# Nanobody mutations against an Acetobacter PilZ domain-containing protein

The target is a PilZ domain-containing protein from Acetobacter.

Target sequence: MEAVALMRTRYDRPRNNQTDSLLQFDSVQPSYEHSHEGMRVRRLRGFDSRTGHFPARIGDQCRLAFSAGGVALSARGATLQDVVRVVYLVKDASKLSSCGSFASDALGANRPATTVLVVEKFDRPEIEIELELIARIPEHALSA

Starting nanobody, numbered sequentially along the chain: EVQLVESGGGLVQAGGSLRLSCVASGIEIKDNLTAWYRQPPGNERDWVATIIGSLILYADSVKGRFTVSRDNAKNTLYLQMNSLEPEDTATYYCWDLQYDIWGQGTLVTVSS

Structure prediction before any mutation:
Amino acid sequence: MEAVALMRTRYDRPRNNQTDSLLQFDSVQPSYEHSHEGMRVRRLRGFDSRTGHFPARIGDQCRLAFSAGGVALSARGATLQDVVRVVYLVKDASKLSSCGSFASDALGANRPATTVLVVEKFDRPEIEIELELIARIPEHALSA
Amino acid sequence: EVQLVESGGGLVQAGGSLRLSCVASGIEIKDNLTAWYRQPPGNERDWVATIIGSLILYADSVKGRFTVSRDNAKNTLYLQMNSLEPEDTATYYCWDLQYDIWGQGTLVTVSS
Repeated sequence: MEAVALMRTRYDRPRNNQTDSLLQFDSVQPSYEHSHEGMRVRRLRGFDSRTGHFPARIGDQCRLAFSAGGVALSARGATLQDVVRVVYLVKDASKLSSCGSFASDALGANRPATTVLVVEKFDRPEIEIELELIARIPEHALSA
Repeated sequence: EVQLVESGGGLVQAGGSLRLSCVASGIEIKDNLTAWYRQPPGNERDWVATIIGSLILYADSVKGRFTVSRDNAKNTLYLQMNSLEPEDTATYYCWDLQYDIWGQGTLVTVSS
């Protein structure tokens, strides 16, 4: 059963007793945790890494956030084909159709579960979308 | 093949009601984010409503007048439109995020 949550204020993530809470502290960098239950990559945001610039359109941010997600997964031996859930954090759900083609392109034949969280604001006003990816851990990554 | 087919559009007087249907095939809509959009003549597509699981979100312009529902057994999304205004005149589309597909649309004309 796919679970969907609506957040009408600042989004709130449960504190983890493990590395999850430590990875959230003072970074705009993507963060992730690795466990037998899966791999979660958080704070995926679509900006130009050379300039720090966020594109104005949510679709362009979405494309870059998925690209960053692919990079983060590959660093741990996984790919976007291992993703079992995509969490979309957005300020404006009306703009989600602008993300559809970029999400489909990035995921290829993979059709993970979808969660959407509508947030009042991000810590930077130019951010339109943030992704979290929950991926299964590939067999070779479990022994690493 | 994944397909969305809208129906139920037509001509209706201001203040009237209309119910649109979006029948999905090749996917189960209960597991997806599905949305209604509309395109007024000569304008861009505007968001109307989104359904995700049990959560439904509406555009401010339709809150209180439009109701989305889903029949999982029929794999069908509905849009009940009440208190229709001429500004609601548009082609109405359903959209699925997971497959990024649109239906062909159904025209609603609201006359004064």

All structures and binding effects described here are computed predictions, not measurements.

## Q98W

In the starting design, which serves as the first template, Q98 sits in CDR3. Its backbone hydrogen-bonds to target R111, and its side chain to the backbone of target P112.

The predicted consequence of Q98W is weakened binding, and the template stays as it is. The candidate has no reliable pose from which to read new contacts. Tryptophan may be too bulky to meet this target loop the way glutamine does.

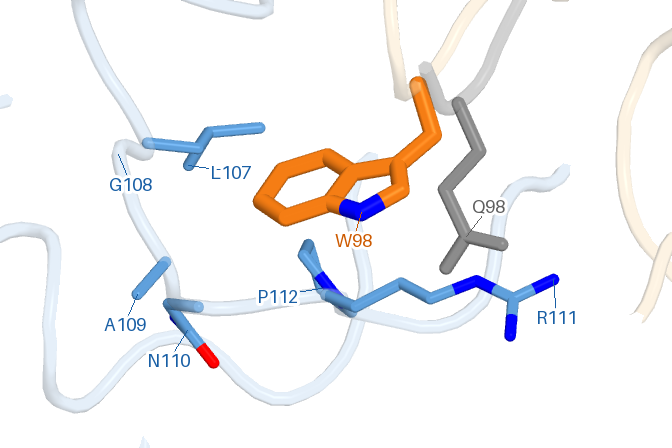
Q98W beside target residues L107 to P112, with the old side chain in gray, the new one in orange and the target's residues in blue. In every panel, a dashed line is a polar contact in that particular model; some don't hold up in repeat predictions, and the text doesn't count them.

## W95Q

W95, in CDR3, rests against L96 and S97 of a target helix.

Predicted status of W95Q: affinity greatly diminished versus the template. The candidate cannot be placed on the target with confidence and is dropped. A flexible, polar glutamine probably cannot replace the broad nonpolar face that tryptophan offers to the target's leucine.

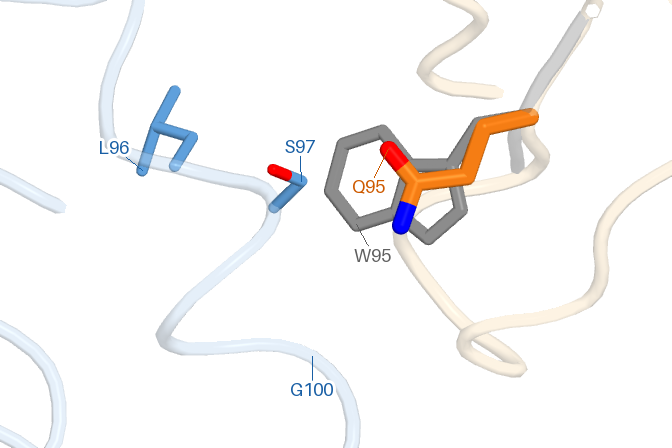
W95Q laid onto the template's pose, with target L96, S97 and G100.

## L57A

L57, in CDR2, only grazes target L6, A93 and V118.

As a variant of the template, L57A is predicted to be a much weaker binder, so leucine stays. No dependable pose emerges. Such light contacts do not explain so large a loss, though leucine might shield the edge of the interface or support the shape of CDR2.

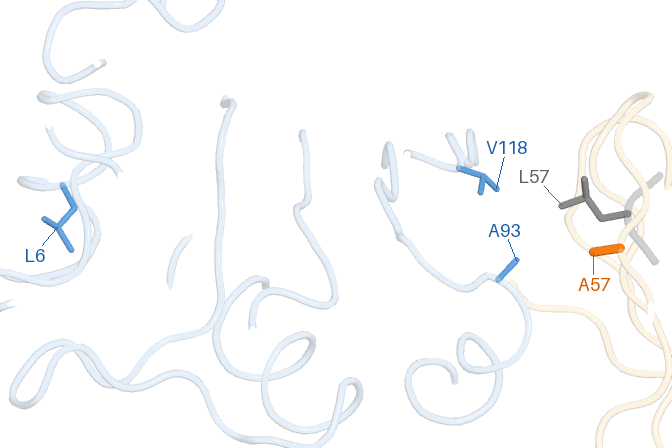
L57A with target L6, A93 and V118.

## I52L

I52, in CDR2, lies against V4 near the target's N-terminus.

The predicted consequence of I52L is roughly preserved binding, and the template is unchanged. The pose shifts, and L52 meets target A3 and V116 instead. The two side chains are equal in size and similarly hydrophobic, so one set of nonpolar contacts seems to be traded for another of similar value.

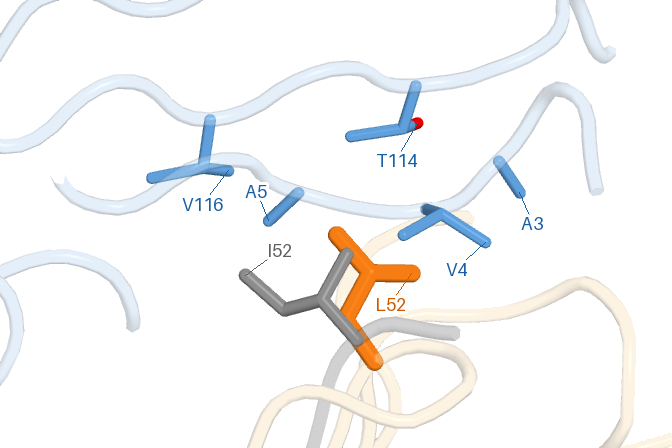
I52L with target A3, V4, A5, T114 and V116.

## I52V

This mutation shortens the same isoleucine, the neighbour of target V4, by one carbon while keeping its beta branch.

Predicted status of I52V: affinity improved over the template. The candidate becomes the new template. V52 now sits against target A3, an exchange that does not by itself explain the gain. Since leucine makes little difference and valine helps, a smaller hydrophobic side chain may let CDR2 settle more comfortably.

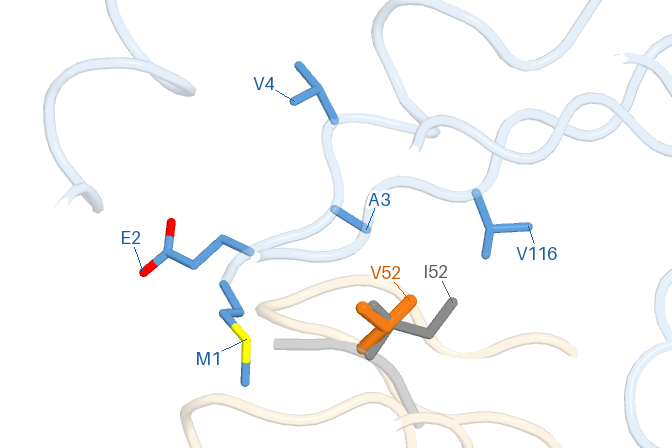
I52V with target M1, E2, A3, V4 and V116.

## L97W + D100Q

Both positions are in CDR3. L97 leans on Y88 in a target strand. D100 lies over the target helix at G100 and S101 and hydrogen-bonds to the backbone of S101.

As a variant of the template, L97W + D100Q is expected to bind far more weakly, and neither mutation is kept. The candidate finds no convincing pose. Tryptophan could crowd target Y88, and the longer, neutral glutamine could miss aspartate's hydrogen bond, but this pair cannot separate the two effects.

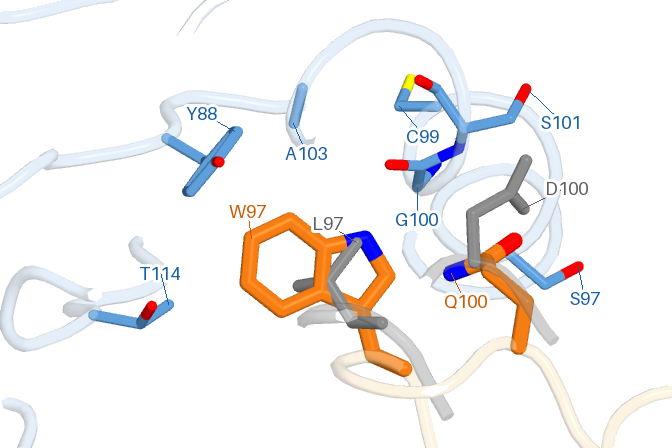
L97W + D100Q with nearby target residues, including Y88, G100 and S101.

## N32Q + L57P

N32, in CDR1, brushes target M1. L57, in CDR2, makes only faint contact with target A93 and V118.

The modelled consequence of N32Q + L57P is weakened binding, and the template stands. The candidate's placement is too uncertain to assign contacts. Proline restricts the backbone and removes its NH, and the loss agrees with the earlier sensitivity of position 57 to alanine. The lengthened side chain at 32 could contribute as well.

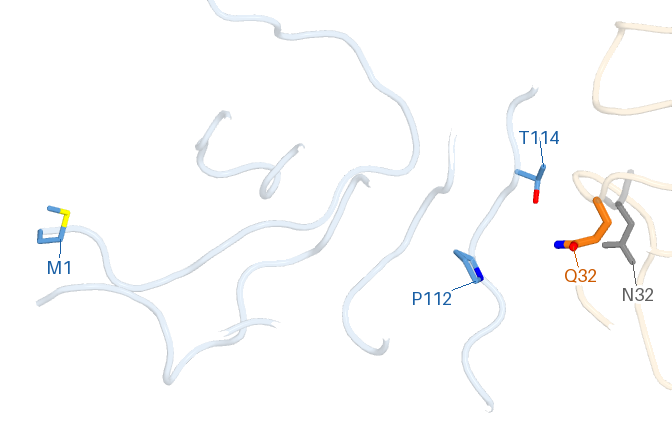
N32Q with target M1, P112 and T114.

## D100V

Here binder D100 changes alone. In the template it contacts target G100 and S101 and bonds to the S101 backbone.

Predicted status of D100V: affinity sharply diminished versus the template. Aspartate is retained, and the candidate yields no trustworthy pose. Valine is branched and cannot form a side-chain hydrogen bond, which suggests that this spot on the helix needs a short polar partner.

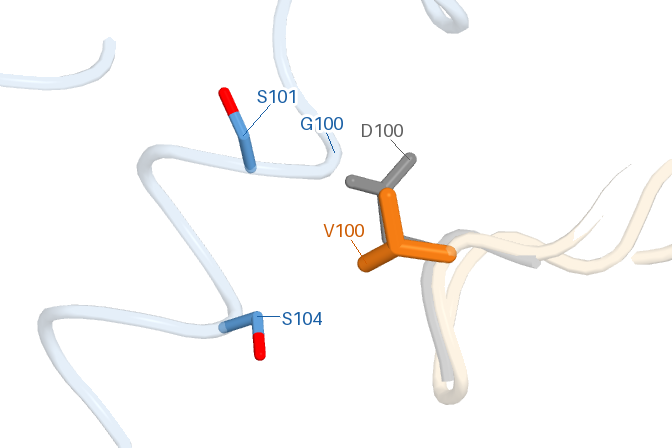
D100V with target G100, S101 and S104.

## L97W

This candidate replaces only L97, the CDR3 residue that rests on target Y88.

As a variant of the template, L97W is a much weaker binder in the prediction and is set aside. Its pose is again unresolved. The space beside target Y88 probably fits a leucine but not an indole ring. L97W alone is enough to account for the loss seen with L97W + D100Q, so the effect of D100Q remains unknown.

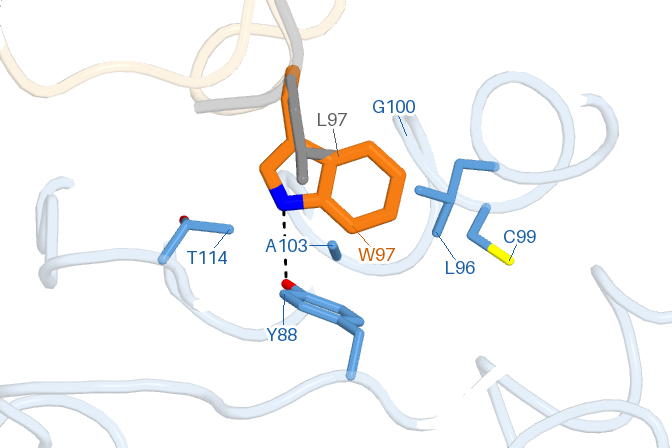
L97W with target Y88, L96, C99, G100, A103 and T114.

## G53A

G53, in CDR2, is just within reach of target A3.

The computed consequence of G53A is essentially preserved binding, and the template keeps glycine. A53 skims target A3 and V4. There appears to be room for a methyl group, but it buries too little surface to matter.

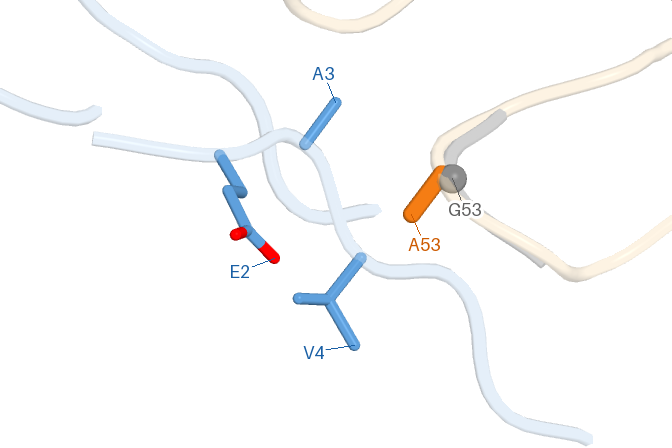
G53A with target E2, A3 and V4.

## N32Q + G53L

Both binder residues lie at the fringe of the target's N-terminus, with N32 of CDR1 grazing M1 and G53 of CDR2 grazing A3.

Predicted status of N32Q + G53L: affinity diminished versus the template. Neither mutation is carried forward. L53 presses against target A3 and V4, Q32 has no lasting contact, and binder Q98 loses its backbone hydrogen bond to target R111. Added packing at the N-terminus may come at the expense of CDR3's fit. N32Q appears in both weaker pairs that change position 32, but it is never tested alone and cannot be singled out.

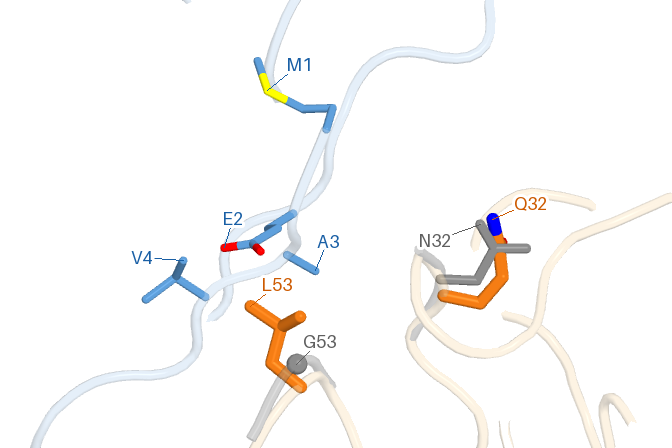
G53L + N32Q with target M1, E2, A3 and V4.

## S54D + Q98H

S54, in CDR2, has no persistent contact with the target. In the current template, Q98 of CDR3 holds target R111 through a backbone hydrogen bond.

As a variant of the template, S54D + Q98H is predicted to be a stronger binder, and it becomes the template with both mutations. D54 still stays clear of the target. H98 nestles among target V86, Y88, L107 and P112. Its side chain hydrogen-bonds to target Y88, T114 and the backbone of P112, while its own backbone bonds to target S104 and R111. Elsewhere, binder L33 moves from target V116 to T114, and binder V52 gains contact with both.

Histidine's compact ring can pack against nonpolar groups while donating and accepting hydrogen bonds, which seems to suit this mixed pocket better than glutamine or the larger tryptophan. The contacts point to H98, but no candidate isolates it, so a contribution from D54 remains possible.

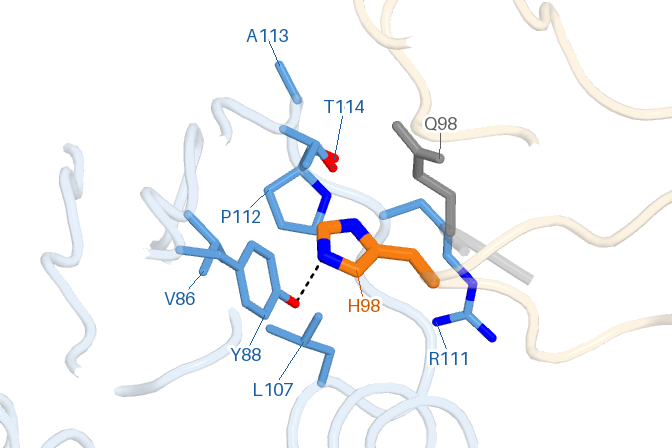
Q98H with target V86, Y88, L107, R111, P112, A113 and T114.

## L33F

L33, in CDR1, now sits against T114 on a target strand.

The predicted consequence of L33F is greatly weakened binding, so leucine remains. No well-defined pose is found. The larger, rigid phenyl ring may not fit between the nanobody and the target strand.

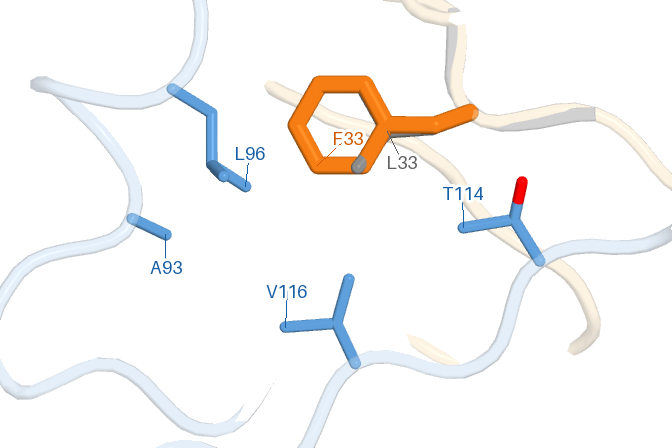
L33F laid onto the template's pose, with target A93, L96, T114 and V116.

## N32D

In this template, N32 of CDR1 makes no consistent contact with the target.

Predicted status of N32D: affinity improved over the template. The candidate takes over as the template. D32 hydrogen-bonds to target T114, while binder L33 loses its contact with that residue. Aspartate keeps asparagine's length, and its carboxylate is a stronger hydrogen-bond acceptor, which plausibly suits the threonine and outweighs the lost packing.

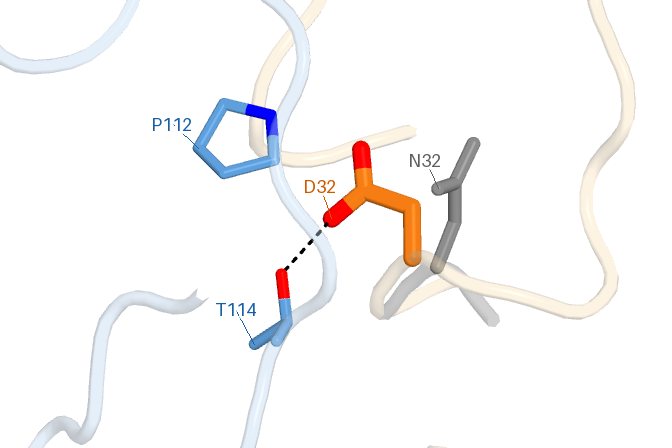
N32D with target P112 and T114.

## D31G + H98I

D31, in CDR1, lies against target A113 and forms a backbone-to-backbone hydrogen bond with target T114. H98, in CDR3, fills the pocket of target V86, Y88, L107 and P112, with hydrogen bonds to Y88, S104, R111, P112 and T114.

As a variant of the template, D31G + H98I is expected to be a far weaker binder, and both mutations are discarded. The pose shifts. G31 only brushes target T114, I98 is left resting on target R111, and binder D32 loses its bond to T114. Isoleucine cannot make histidine's side-chain hydrogen bonds, and a flexible glycine may loosen CDR1's pairing with the target strand. The loss cannot be divided between the two.

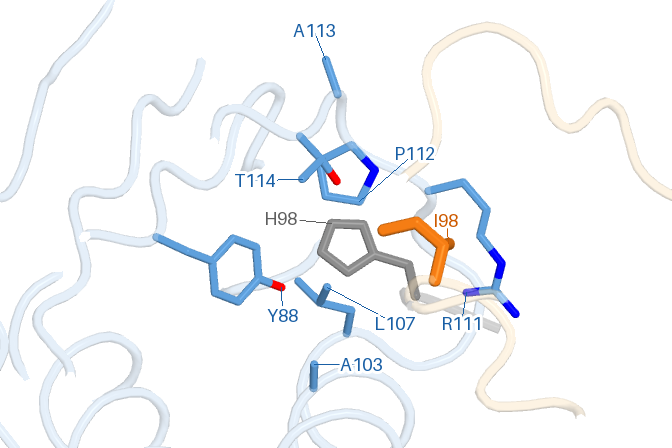
H98I with target Y88, A103, L107, R111, P112, A113 and T114.

## The resulting design

The best design carries N32D + I52V + S54D + Q98H. It is predicted to bind far better than the starting nanobody, with moderate confidence in the modelled interface.

Sequence: EVQLVESGGGLVQAGGSLRLSCVASGIEIKDDLTAWYRQPPGNERDWVATIVGDLILYADSVKGRFTVSRDNAKNTLYLQMNSLEPEDTATYYCWDLHYDIWGQGTLVTVSS

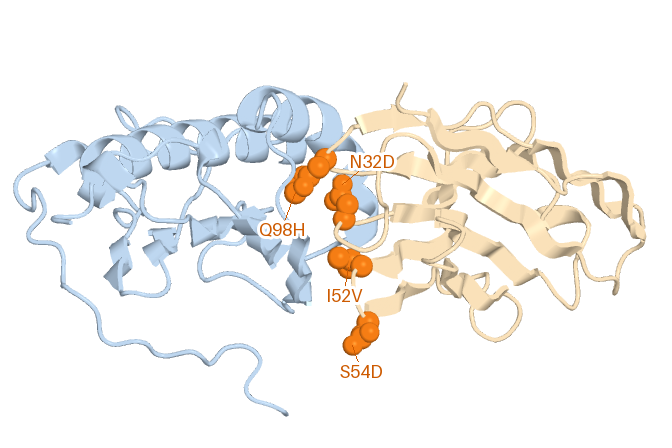
The whole complex, with the target in pale blue, the binder in pale orange and the side chains that differ from the start as orange spheres.

## What the target wants from a binder

The predictions favor a CDR3 that spans the target's helix and the neighbouring strands. Along the helix, they favor a large aromatic at binder position 95, against target L96 and S97, and a short polar aspartate at 100, bonded to the backbone of target S101. Beside target Y88, they favor leucine at 97 and a compact ring able to hydrogen-bond at 98, although histidine there is only tested together with S54D.

Several binder residues contribute contacts without ever being varied. Y99 rests on target R111, and framework residues Y37, W47 and W102 cover target S94 and S97, with Y37 hydrogen-bonding to both.

Along the target strand from A113 to V116, the predictions favor backbone pairing at binder position 31, a short hydrogen-bond acceptor at 32 and a small hydrophobic side chain at 52, with binder L55 also covering target V116. Leucine is best kept at 33 and 57, even though neither is a main contact in the resulting design. Position 53 tolerates alanine without gain.

The predictions disfavor bulky aromatics at 33 and 97, tryptophan at 98, glutamine at 95, alanine at 57 and valine at 100. Glutamine at 32, leucine at 53, proline at 57, glutamine at 100, glycine at 31 and isoleucine at 98 appear only in pairs predicted to bind more weakly, so the case against each is less certain.